# An antibody against a winged helix-turn-helix regulator

A glutamine projects from a helix of this target, a winged helix-turn-helix transcriptional regulator from Actinomycetota, and the starting antibody gathered its first and second heavy-chain loops around it. The structures and outcomes described here come from a structural model and have not been verified by experiment.

Target sequence: MGPHRDPHSDAVFRALADPTRRRVLELLRDGERPVADLVAACATTQPAMSQHLRTLREAGLAQYRQDGRRRLYRIEEAPLHEVMAWLMRYDGGSPRR

Starting antibody Fv: VH: EVQLVQSGAEVKKPGESLKISCKGSGYTFTDYEMHWVRQAPGQRLEWMGSINTDTGKPAYNQKFKDRFVFSLDTSVSTAYLQISSLKAEDTAVYYCARGDDGILDYWGQGTTVTVSS VL: DIQMTQSPSSVSASVGDRVTITCSASQGSDGILNWYQQKPGKAPKLLIYHADTLQSGVPSRFSGSGSGTDFTLTISSLQPEDFATYYCQYEDDGLLTFGGGTKLEIK

Computed backbone of the complex, before any changes:
């Protein structure tokens, strides 16, 4: 099943098409983070970040666990591996130099 | 100041369609969810669903996934609710409300819809 | 599906009275509970979010408490402008549910 035929894969492409959401994924590579840290690091508002995080969750790229009143977000890389496999079909070779 | 201004009252017949607008001002429109809430005469508030104003993706309460369509025009900071094939039971006040993870902090004034033969 | 049971459905009280309104969720979750006030012919107004946090501009006589499945809105000293209908609203994973409302009337 290629990513272009899977509704989940469409959600991944839409989620990655935003620079703030890509920045969030970079921040989550280093470990779990509370929403407040993501808001501060991306210089955005809390309600805007909440919409971004929902988009990432719906694409399967992020999840959270509850820690008291905080949500600690983590990256989920499995959907990226599927997209990567699809992209590799079009790779003419390793980058030169 | 944050404001949500809705289109005016509608009187319709069964089988017709309508489109309610909700224009946000005083804030960055795409930062907040937009929610739609229905209140039939003398009844409780009823959540219809929401739309992500960054992506345009709607989420509907199961009860409202048929005949009800949420949409946006972000160039004019406006959300829309379209109701098709109107029925008498669609008679209600329809509110828009902006949201932050389901906290509805500012509401439109409401649009009264009357569906009668 | 989470159902919200709000009680009482109506209450008659005098200015200066302490009034308590409750909401119960049919099951516990990590969701958020909010409270709204609605006057006749008007849109609802947010009073309290996250069970106990007062919205900006809301008088301190309003307070909220509770966790898990049981939540309470308290008005410590009722004022003439507080006669309205009150709704709780639960949010769980993007899905919102309103309680049945409590109509607060002047005695």
């Amino acid at each position: 099943m290629g990513p272009h035929r899977d509704p989940h894969s469409d959600a991944v492409f839409r989620a990655l098409a935003d620079p703030t959401r890509r920045r969030v994924l970079e921040l989550l590579r280093d470990g779990e983070r509370p929403v407040a840290d993501l808001v501060a690091a991306c210089a955005t508002t809390q309600p805007a970040m909440s919409q971004h995080l929902r988009t990432l969750r719906e694409a399967g790229l992020a999840q959270y666990r509850q820690d008291g009143r905080r949500r600690l977000y983590r990256i989920e890389e499995a959907p990226l591996h599927e997209v990567m496999a699809w992209l590799m079909r079009y790779d003419g070779g390793s980058p030169r130099r | 100041e944050v404001q949500l201004v809705q289109s005016g009252a509608e009187v319709k017949k069964p089988g017709e369609s309508l489109k309610i607008s909700c224009k946000g001002s005083g804030y960055t429109f795409t930062d907040y969810e937009m929610h739609w809430v229905r209140q039939a005469p003398g009844q409780r508030l009823e959540w219809m669903g929401s739309i992500n104003t960054d992506t345009g993706k709607p989420a509907y309460n199961q009860k409202f996934k048929d005949r009800f369509v949420f949409s946006l025009d972000t160039s004019v900071s406006t959300a829309y609710l379209q109701i098709s094939s109107l029925k008498a039971e669609d008679t209600a006040v329809y509110y828009c409300a902006r949201g932050d993870d389901g906290i509805l902090d500012y509401w439109g004034q409401g649009t009264t819809v009357t569906v009668s033969s | 599906d989470i159902q919200m049971t709000q009680s009482p459905s109506s209450v008659s009280a005098s200015v200066g009275d302490r009034v308590t309104i409750t909401c119960s969720a049919s099951q516990g979750s990590d969701g958020i509970l909010n409270w709204y006030q609605q006057k006749p012919g008007k849109a609802p107004k947010l009073l309290i979010y996250h069970a106990d946090t007062l919205q900006s501009g809301v008088p301190s006589r309003f307070s909220g408490s509770g966790s898990g499945t049981d939540f309470t809105l308290t008005i410590s000293s009722l004022q003439p402008e507080d006669f309205a209908t009150y709704y709780c609203q639960y949010e769980d994973d993007g899905l919102l549910t309103f309680g049945g409302g409590t109509k607060l009337e002047i005695k």

Residues are numbered sequentially along each chain, with the antibody's marked heavy or light. That glutamine is target Gln51. Each variant was made from, and compared with, the best design so far.

Variant 1. Heavy Asn52→Asp was predicted to weaken binding sharply. In CDR-H2, the asparagine had packed against target Gln51 and hydrogen-bonded to target Thr55. The variant had no reliable pose, so its contacts are unknown. Aspartate has nearly the same shape, which suggests that its negative charge was poorly tolerated here.

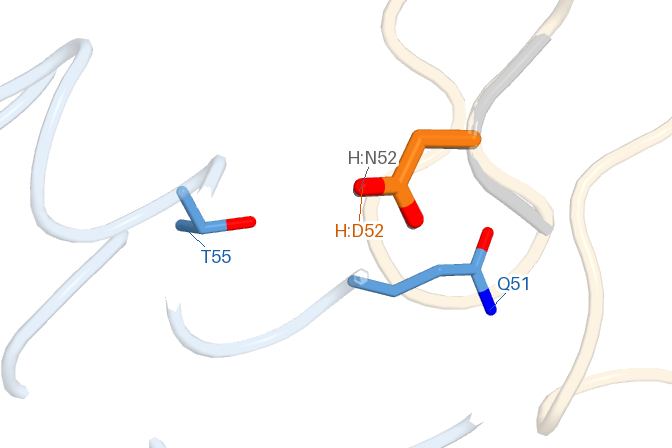
Heavy Asn52→Asp is overlaid on the earlier pose near target Gln51 and Thr55, with the old side chain gray, the new one orange and target residues blue. Dashes in these pictures mark polar contacts in a single prediction; the discussion ignores those that don't recur across predictions.

Variant 2. Heavy Asn52→Asp/Asp54→Phe/Asp100→Ala was computed to be strongly unfavorable, and the model could not place it with confidence. Heavy Asp54 had formed a salt bridge with target Arg21, and heavy Asp100, in CDR-H3, had hydrogen-bonded to target Gln46 and Ser50. Neither replacement can make those bonds, but the change at heavy 52 had been damaging enough alone.

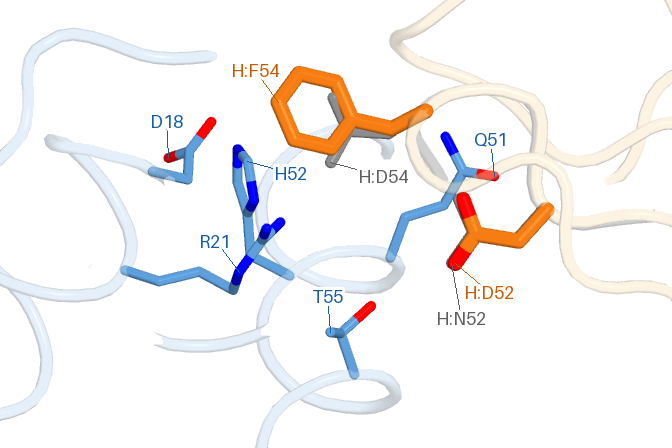
Heavy Asp54→Phe/Asn52→Asp is overlaid on the earlier pose near target Asp18, Arg21, Gln51 and Thr55.

Variant 3. With heavy Asp31→Leu/Thr55→Asn/Asp100→Arg, predicted binding weakened greatly. Heavy Asp31, in CDR-H1, had contacted target Thr45, Ala48 and Gln51, while heavy Thr55 had rested against target Thr55. With all three heavy loops altered and no dependable pose, the cause could not be assigned.

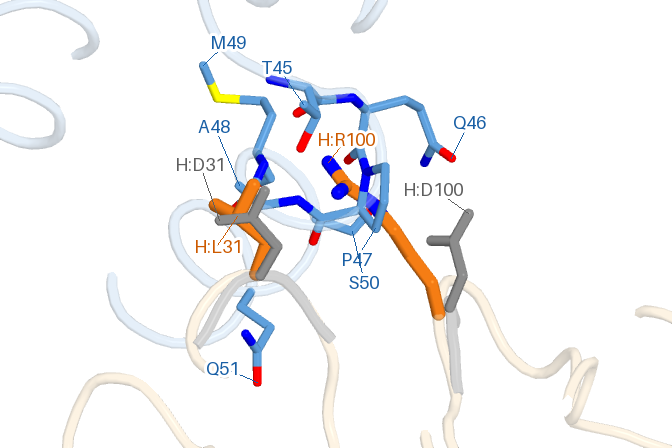
Heavy Asp31→Leu/Asp100→Arg is overlaid on the earlier pose beside target Thr45 through Gln51.

Variant 4. Heavy Ile103→Tyr/light Asp93→Asn was computed to be unfavorable. Heavy 103 made no lasting contact in either form. In CDR-L3, light Asn93 hydrogen-bonded to target Gln63 and Tyr64, where the aspartate had only grazed target Arg54 and Arg57. Heavy Glu33 and Ser50 engaged target Arg54, but heavy Asp31 lost its hydrogen bonds. These exchanges did not clearly explain the decline.

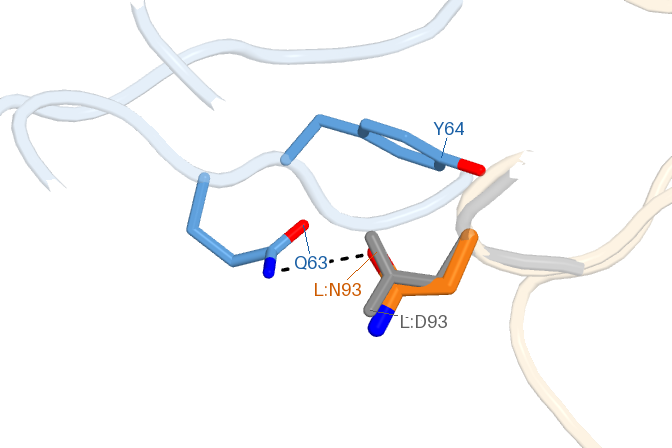
Light Asp93→Asn is shown near target Gln63 and Tyr64, with the old binder overlaid on the new pose.

Variant 5. Heavy Asp100→Tyr/light Ile32→Val was predicted to strengthen binding, and both changes were carried forward. The tyrosine gave up the aspartate's hydrogen bonds and packed against target Gln46 and Pro47, a surface that plausibly suits an aromatic ring. Light Val32 only brushed target Gln66. The shift toward target Arg54 seen in variant 4 recurred, with the same losses at heavy Asp31, so that shift alone was unlikely to explain the gain.

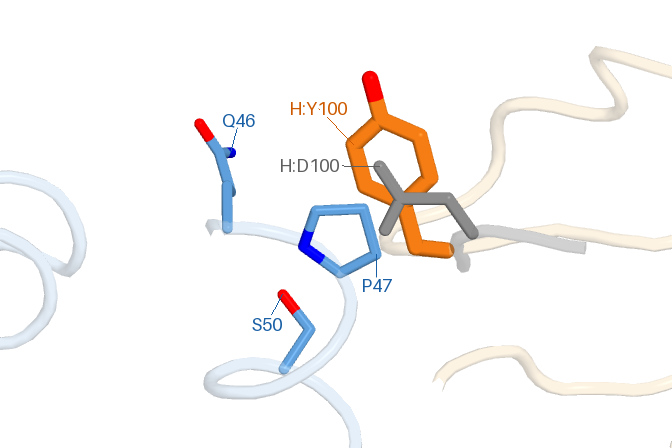
Heavy Asp100→Tyr is shown with target Gln46, Pro47 and Ser50.

Variant 6. Heavy Ile51→Val/Thr55→Gly/Asp101→Ser was computed to be highly unfavorable and yielded no trustworthy pose. Heavy Ile51 had hardly met the target, but heavy Thr55 had hydrogen-bonded to target Glu58. Heavy Asp101 had bonded to target Gln46 and Ser50 and paired with target Arg71. Losing that salt bridge may have contributed, although it was not tested alone.

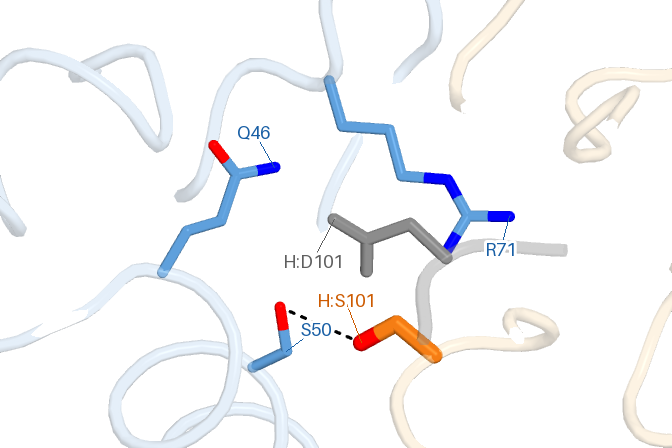
Heavy Asp101→Ser is shown with target Gln46, Ser50 and Arg71.

Variant 7. Heavy Ser50→Asp/Asn52→Ser was predicted to weaken binding. Heavy Asp50 turned a hydrogen bond with target Arg54 into a salt bridge. However, heavy Asn52 had by now reached target Gln51, Arg54, Thr55 and Glu58, and the shorter serine kept only the bond to Gln51. Heavy Thr55 also lost its contacts, so the new charge pair may not have repaid the looser fit along the helix.

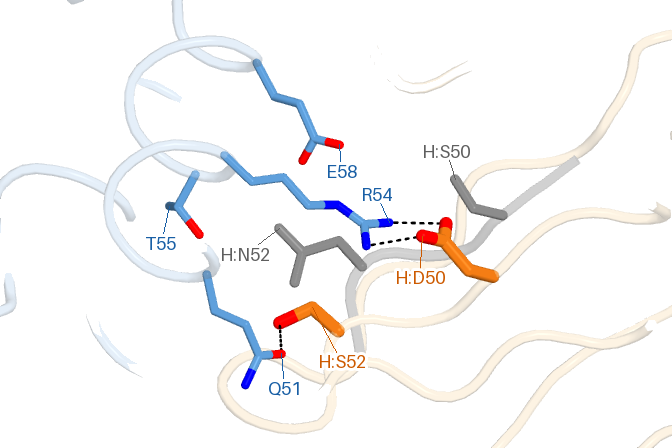
Heavy Asn52→Ser/Ser50→Asp is shown with target Gln51, Arg54, Thr55 and Glu58.

Variant 8. Heavy Asn52→Leu/light Asp30→Leu left predicted binding about the same and was not kept. Heavy Leu52 packed on target Gln51 and Arg54 without the asparagine's hydrogen bonds, and light 30 still lay against target Gln66. Heavy Asp31 regained backbone bonds, while heavy Asp54 lost its salt bridge. Neutral bulk at heavy 52 seemed tolerable, though the light change could have masked a cost.

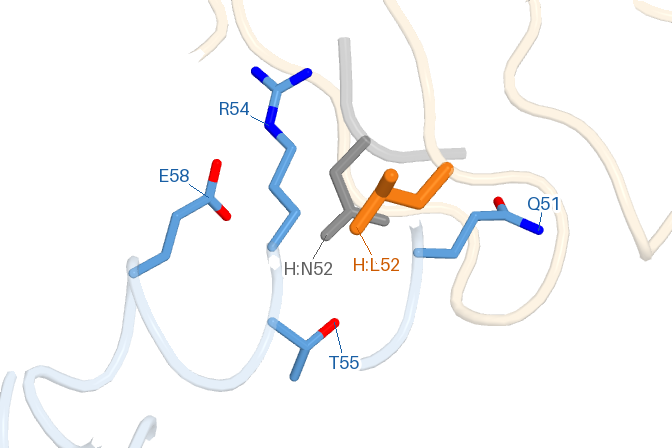
Heavy Asn52→Leu is shown with target Gln51, Arg54, Thr55 and Glu58.

Variant 9. Heavy Asp31→Ser/Asp101→Tyr was computed to be very unfavorable, leaving the pose uncertain. Heavy Asp31 had packed on target Ala48. As in variant 6, heavy 101 lost the charge that paired with target Arg71. Poor results with both a small and a large replacement hinted that the acid mattered, though other changes accompanied each.

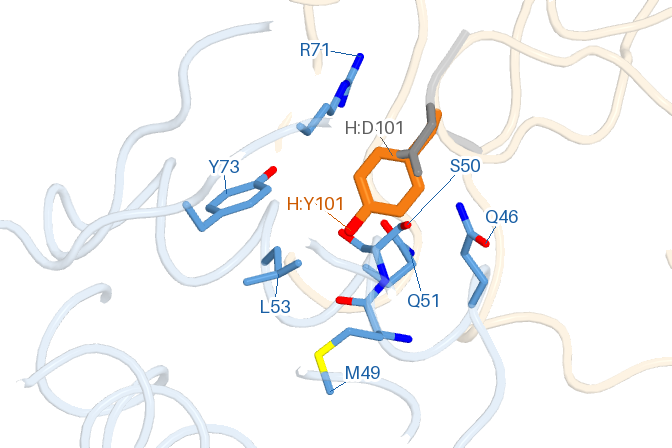
Heavy Asp101→Tyr is overlaid on the earlier pose near target Gln46, Ser50, Arg71 and Tyr73.

Variant 10. Light Asp30→Asn was predicted to strengthen binding and was retained. This CDR-L1 residue packed against target Gln66 before and after, so the contacts did not explain the gain. A neutral amide may sit more comfortably than an acid beside target Asp67.

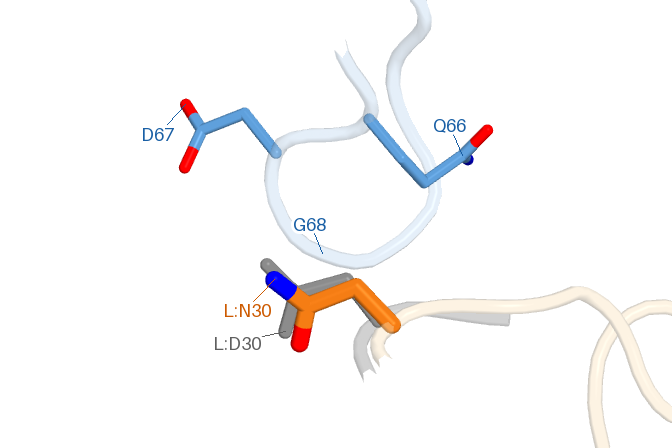
Light Asp30→Asn is shown with target Gln66, Asp67 and Gly68.

Variant 11. Heavy Tyr32→Trp/Asp54→Glu was computed to be favorable, giving a new best design so far. The tryptophan kept the packing on target Pro47 and added a backbone hydrogen bond to target Gln51. The longer glutamate preserved the salt bridge with target Arg21 and reached target Thr55, despite coming close to the like-charged target Asp18. Heavy Asp31 also recovered its backbone bond to target Ala48. Either change could have driven the gain.

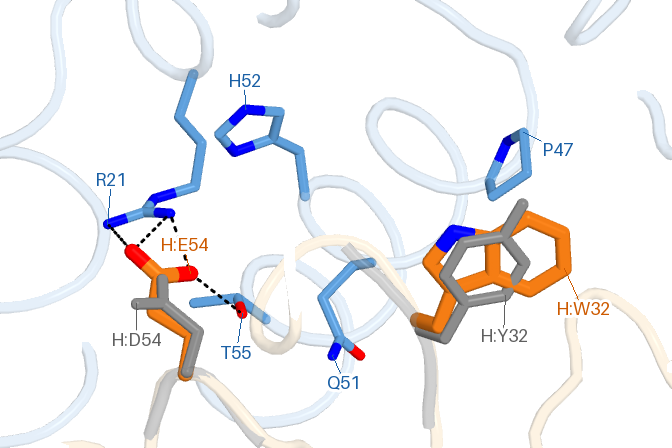
Heavy Asp54→Glu/Tyr32→Trp is shown with target Arg21, Pro47, Gln51 and Thr55.

Variant 12. Predicted binding weakened with heavy Tyr100→Arg/light Thr53→Asn. The arginine still packed on target Gln46 and Pro47, but brought positive charge to an arginine-rich target. In CDR-L2, the threonine's hydrogen bond to target Arg69 gave way to a glancing contact, and heavy Asp31 lost its backbone bond. New bonds to target Tyr64 and Arg71 elsewhere apparently did not compensate.

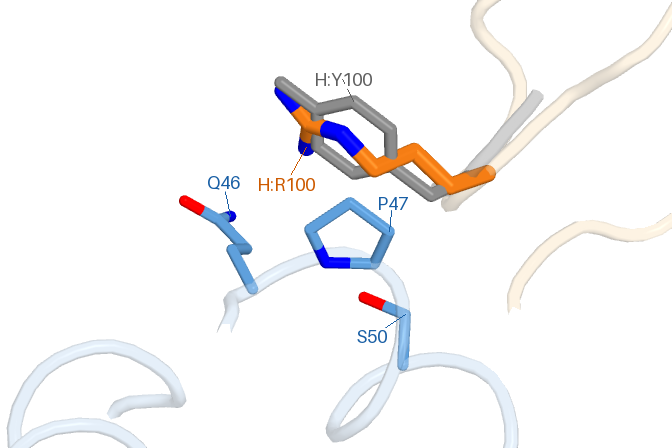
Heavy Tyr100→Arg is shown with target Gln46, Pro47 and Ser50.

Variant 13. Heavy Asp31→Ala/Ser50→Ile was computed to be unfavorable. The alanine still touched target Ala48, but without the backbone hydrogen bond. The isoleucine packed on target Arg54 in place of the serine's hydrogen bond, and heavy Glu33 no longer packed against that arginine. Trading polar bonds for nonpolar contact may have been the cost.

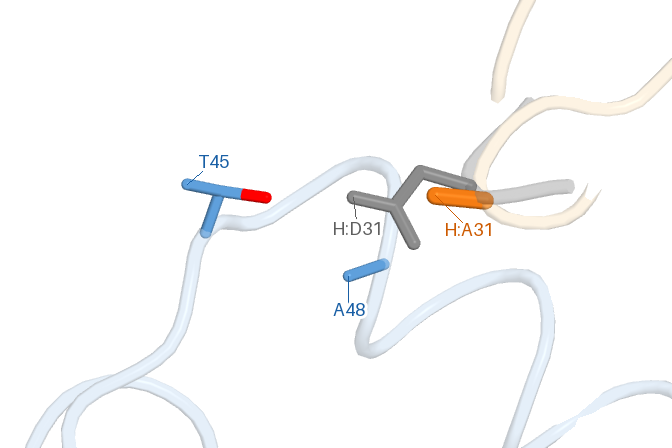
Heavy Asp31→Ala is shown with target Thr45 and Ala48.

Variant 14. Light Val32→Phe was computed to be roughly neutral and was not adopted. The ring extended the valine's packing on target Gln66 to target Arg69 and Arg71. Meanwhile, heavy Asp101 lost its packing and salt bridge with that same Arg71, so the new contacts may simply have replaced old ones.

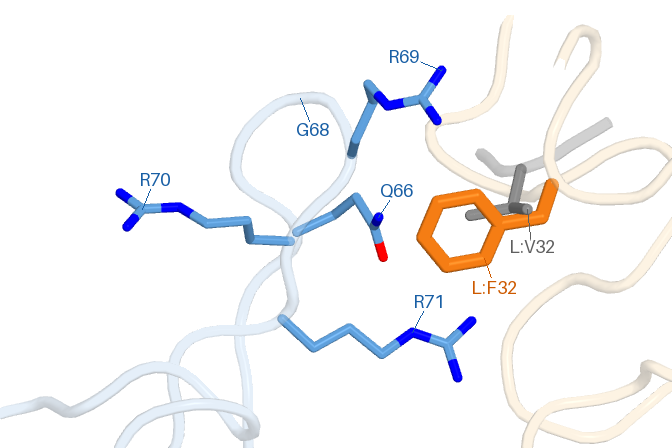
Light Val32→Phe is shown with target Gln66, Arg69 and Arg71.

Variant 15. Heavy Lys57→Leu/light Asp92→Glu/Gly94→Glu was predicted to strengthen binding, and all three changes were kept. Light Gly94 had scarcely reached target Tyr64. The glutamate packed against it, hydrogen-bonded to it and formed a salt bridge with target Arg57. This was the likeliest source of the gain, though it was not isolated. Light 92 still made no persistent contact, and heavy Leu57 kept the packing on target Glu58 but lost a backbone bond to target Arg54.

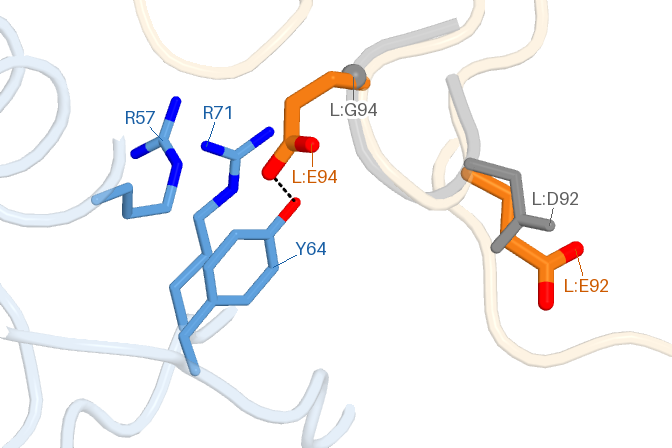
Light Gly94→Glu/Asp92→Glu is shown with target Arg57, Tyr64 and Arg71.

Variant 16. Heavy Ile51→Pro/Glu54→Asp/Thr55→Leu was predicted to weaken binding severely. Heavy Asp54 still paired with target Arg21, and heavy Pro51 gained a backbone bond to target Arg54. Heavy Leu55 reached target Ala11 and Arg14 but gave up the hydrogen bond to target Glu58. Heavy Asn52 lost its bond to target Thr55, and heavy Leu57 its packing. The proline or the bulkier leucine may have distorted CDR-H2.

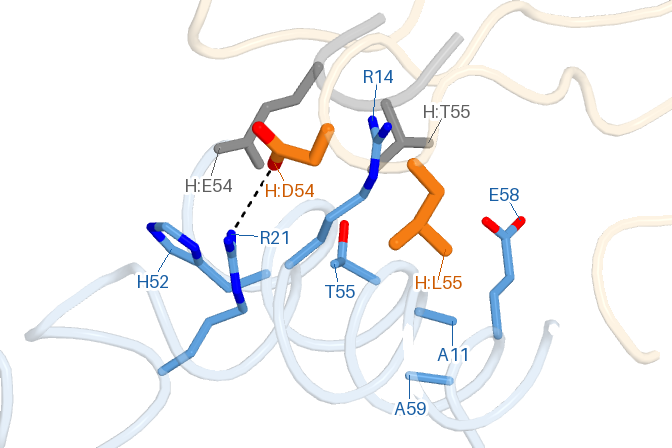
Heavy Thr55→Leu/Glu54→Asp is shown with target Ala11, Arg14, Arg21, Thr55 and Glu58.

Variant 17. Heavy Glu54→Ser/Thr55→Asn/Leu57→Lys made little difference to predicted binding and was set aside. The serine lost the salt bridge to target Arg21, but also removed the charge near target Asp18, which may have offset the loss. The asparagine kept a hydrogen bond to target Glu58, and the lysine restored the backbone bond to target Arg54.

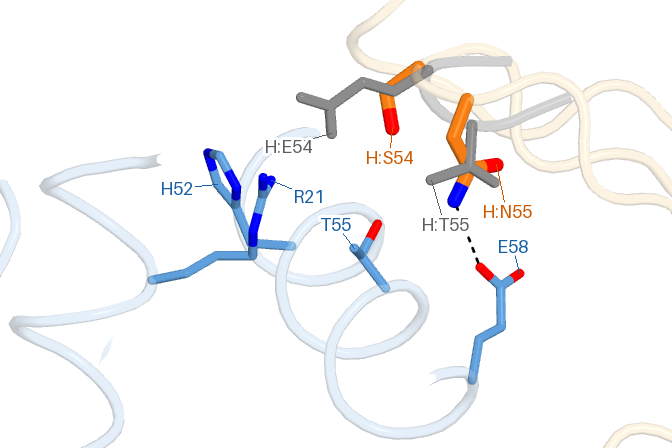
Heavy Glu54→Ser/Thr55→Asn is shown with target Arg21, His52, Thr55 and Glu58.

Variant 18. Heavy Thr30→Pro/Leu57→Asp was computed to be about neutral and was not kept. Heavy 30 went from a faint contact with target Gln51 to a backbone hydrogen bond. Heavy Asp57 packed on target Glu58 despite their like charges, and its backbone bonded to target Arg54. With lysine, leucine and aspartate all accommodated, heavy 57 seemed permissive.

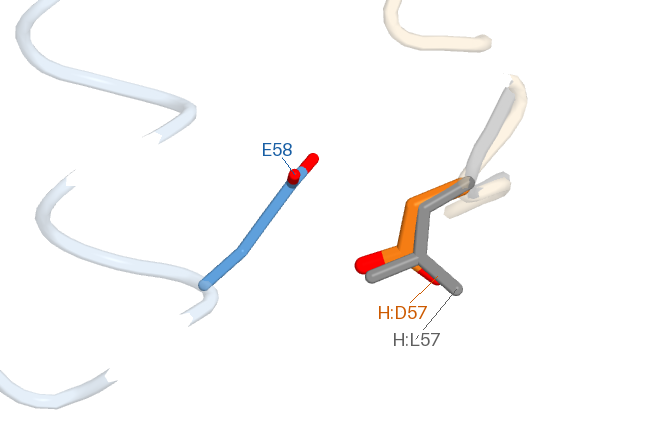
Heavy Leu57→Asp is shown with target Glu58.

The best design overall was variant 15, which had a confidently modelled interface and was predicted to bind far more strongly than the start. It carried heavy Tyr32→Trp/Asp54→Glu/Lys57→Leu/Asp100→Tyr and light Asp30→Asn/Ile32→Val/Asp92→Glu/Gly94→Glu.

Final antibody Fv: VH: EVQLVQSGAEVKKPGESLKISCKGSGYTFTDWEMHWVRQAPGQRLEWMGSINTETGLPAYNQKFKDRFVFSLDTSVSTAYLQISSLKAEDTAVYYCARGYDGILDYWGQGTTVTVSS VL: DIQMTQSPSSVSASVGDRVTITCSASQGSNGVLNWYQQKPGKAPKLLIYHADTLQSGVPSRFSGSGSGTDFTLTISSLQPEDFATYYCQYEEDELLTFGGGTKLEIK

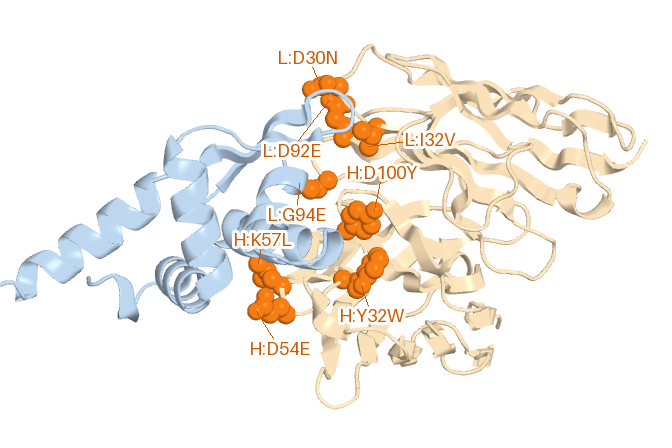
The final complex is shown with the target pale blue, the binder pale orange and the side chains that differ from the start as orange spheres.

The predictions favor a binder that meets this target's arginines with well-placed acids: heavy Glu33 at Arg54, heavy Asp101 and light Glu91 at Arg71, light Asp52 at Arg69, and light Glu94 at Arg57 and Tyr64. The pairing of heavy Glu54 with target Arg21 appeared more dispensable. They also favor aromatic rings at heavy 32 and 100 against target Pro47, with heavy Asp31 retained beside target Ala48.

Along the helix from target Gln51 to Glu58, the predictions favor neutral hydrogen-bonding residues: heavy Ser50, Asn52, Thr53 and Thr55. They likewise prefer asparagine to aspartate at light 30, against target Gln66. The clearest thing to avoid is aspartate at heavy 52. Less certainly, because these changes came in groups, they argue against removing the acid at heavy 101, placing arginine at heavy 100, or reshaping CDR-H2 at heavy 51 and 55 together.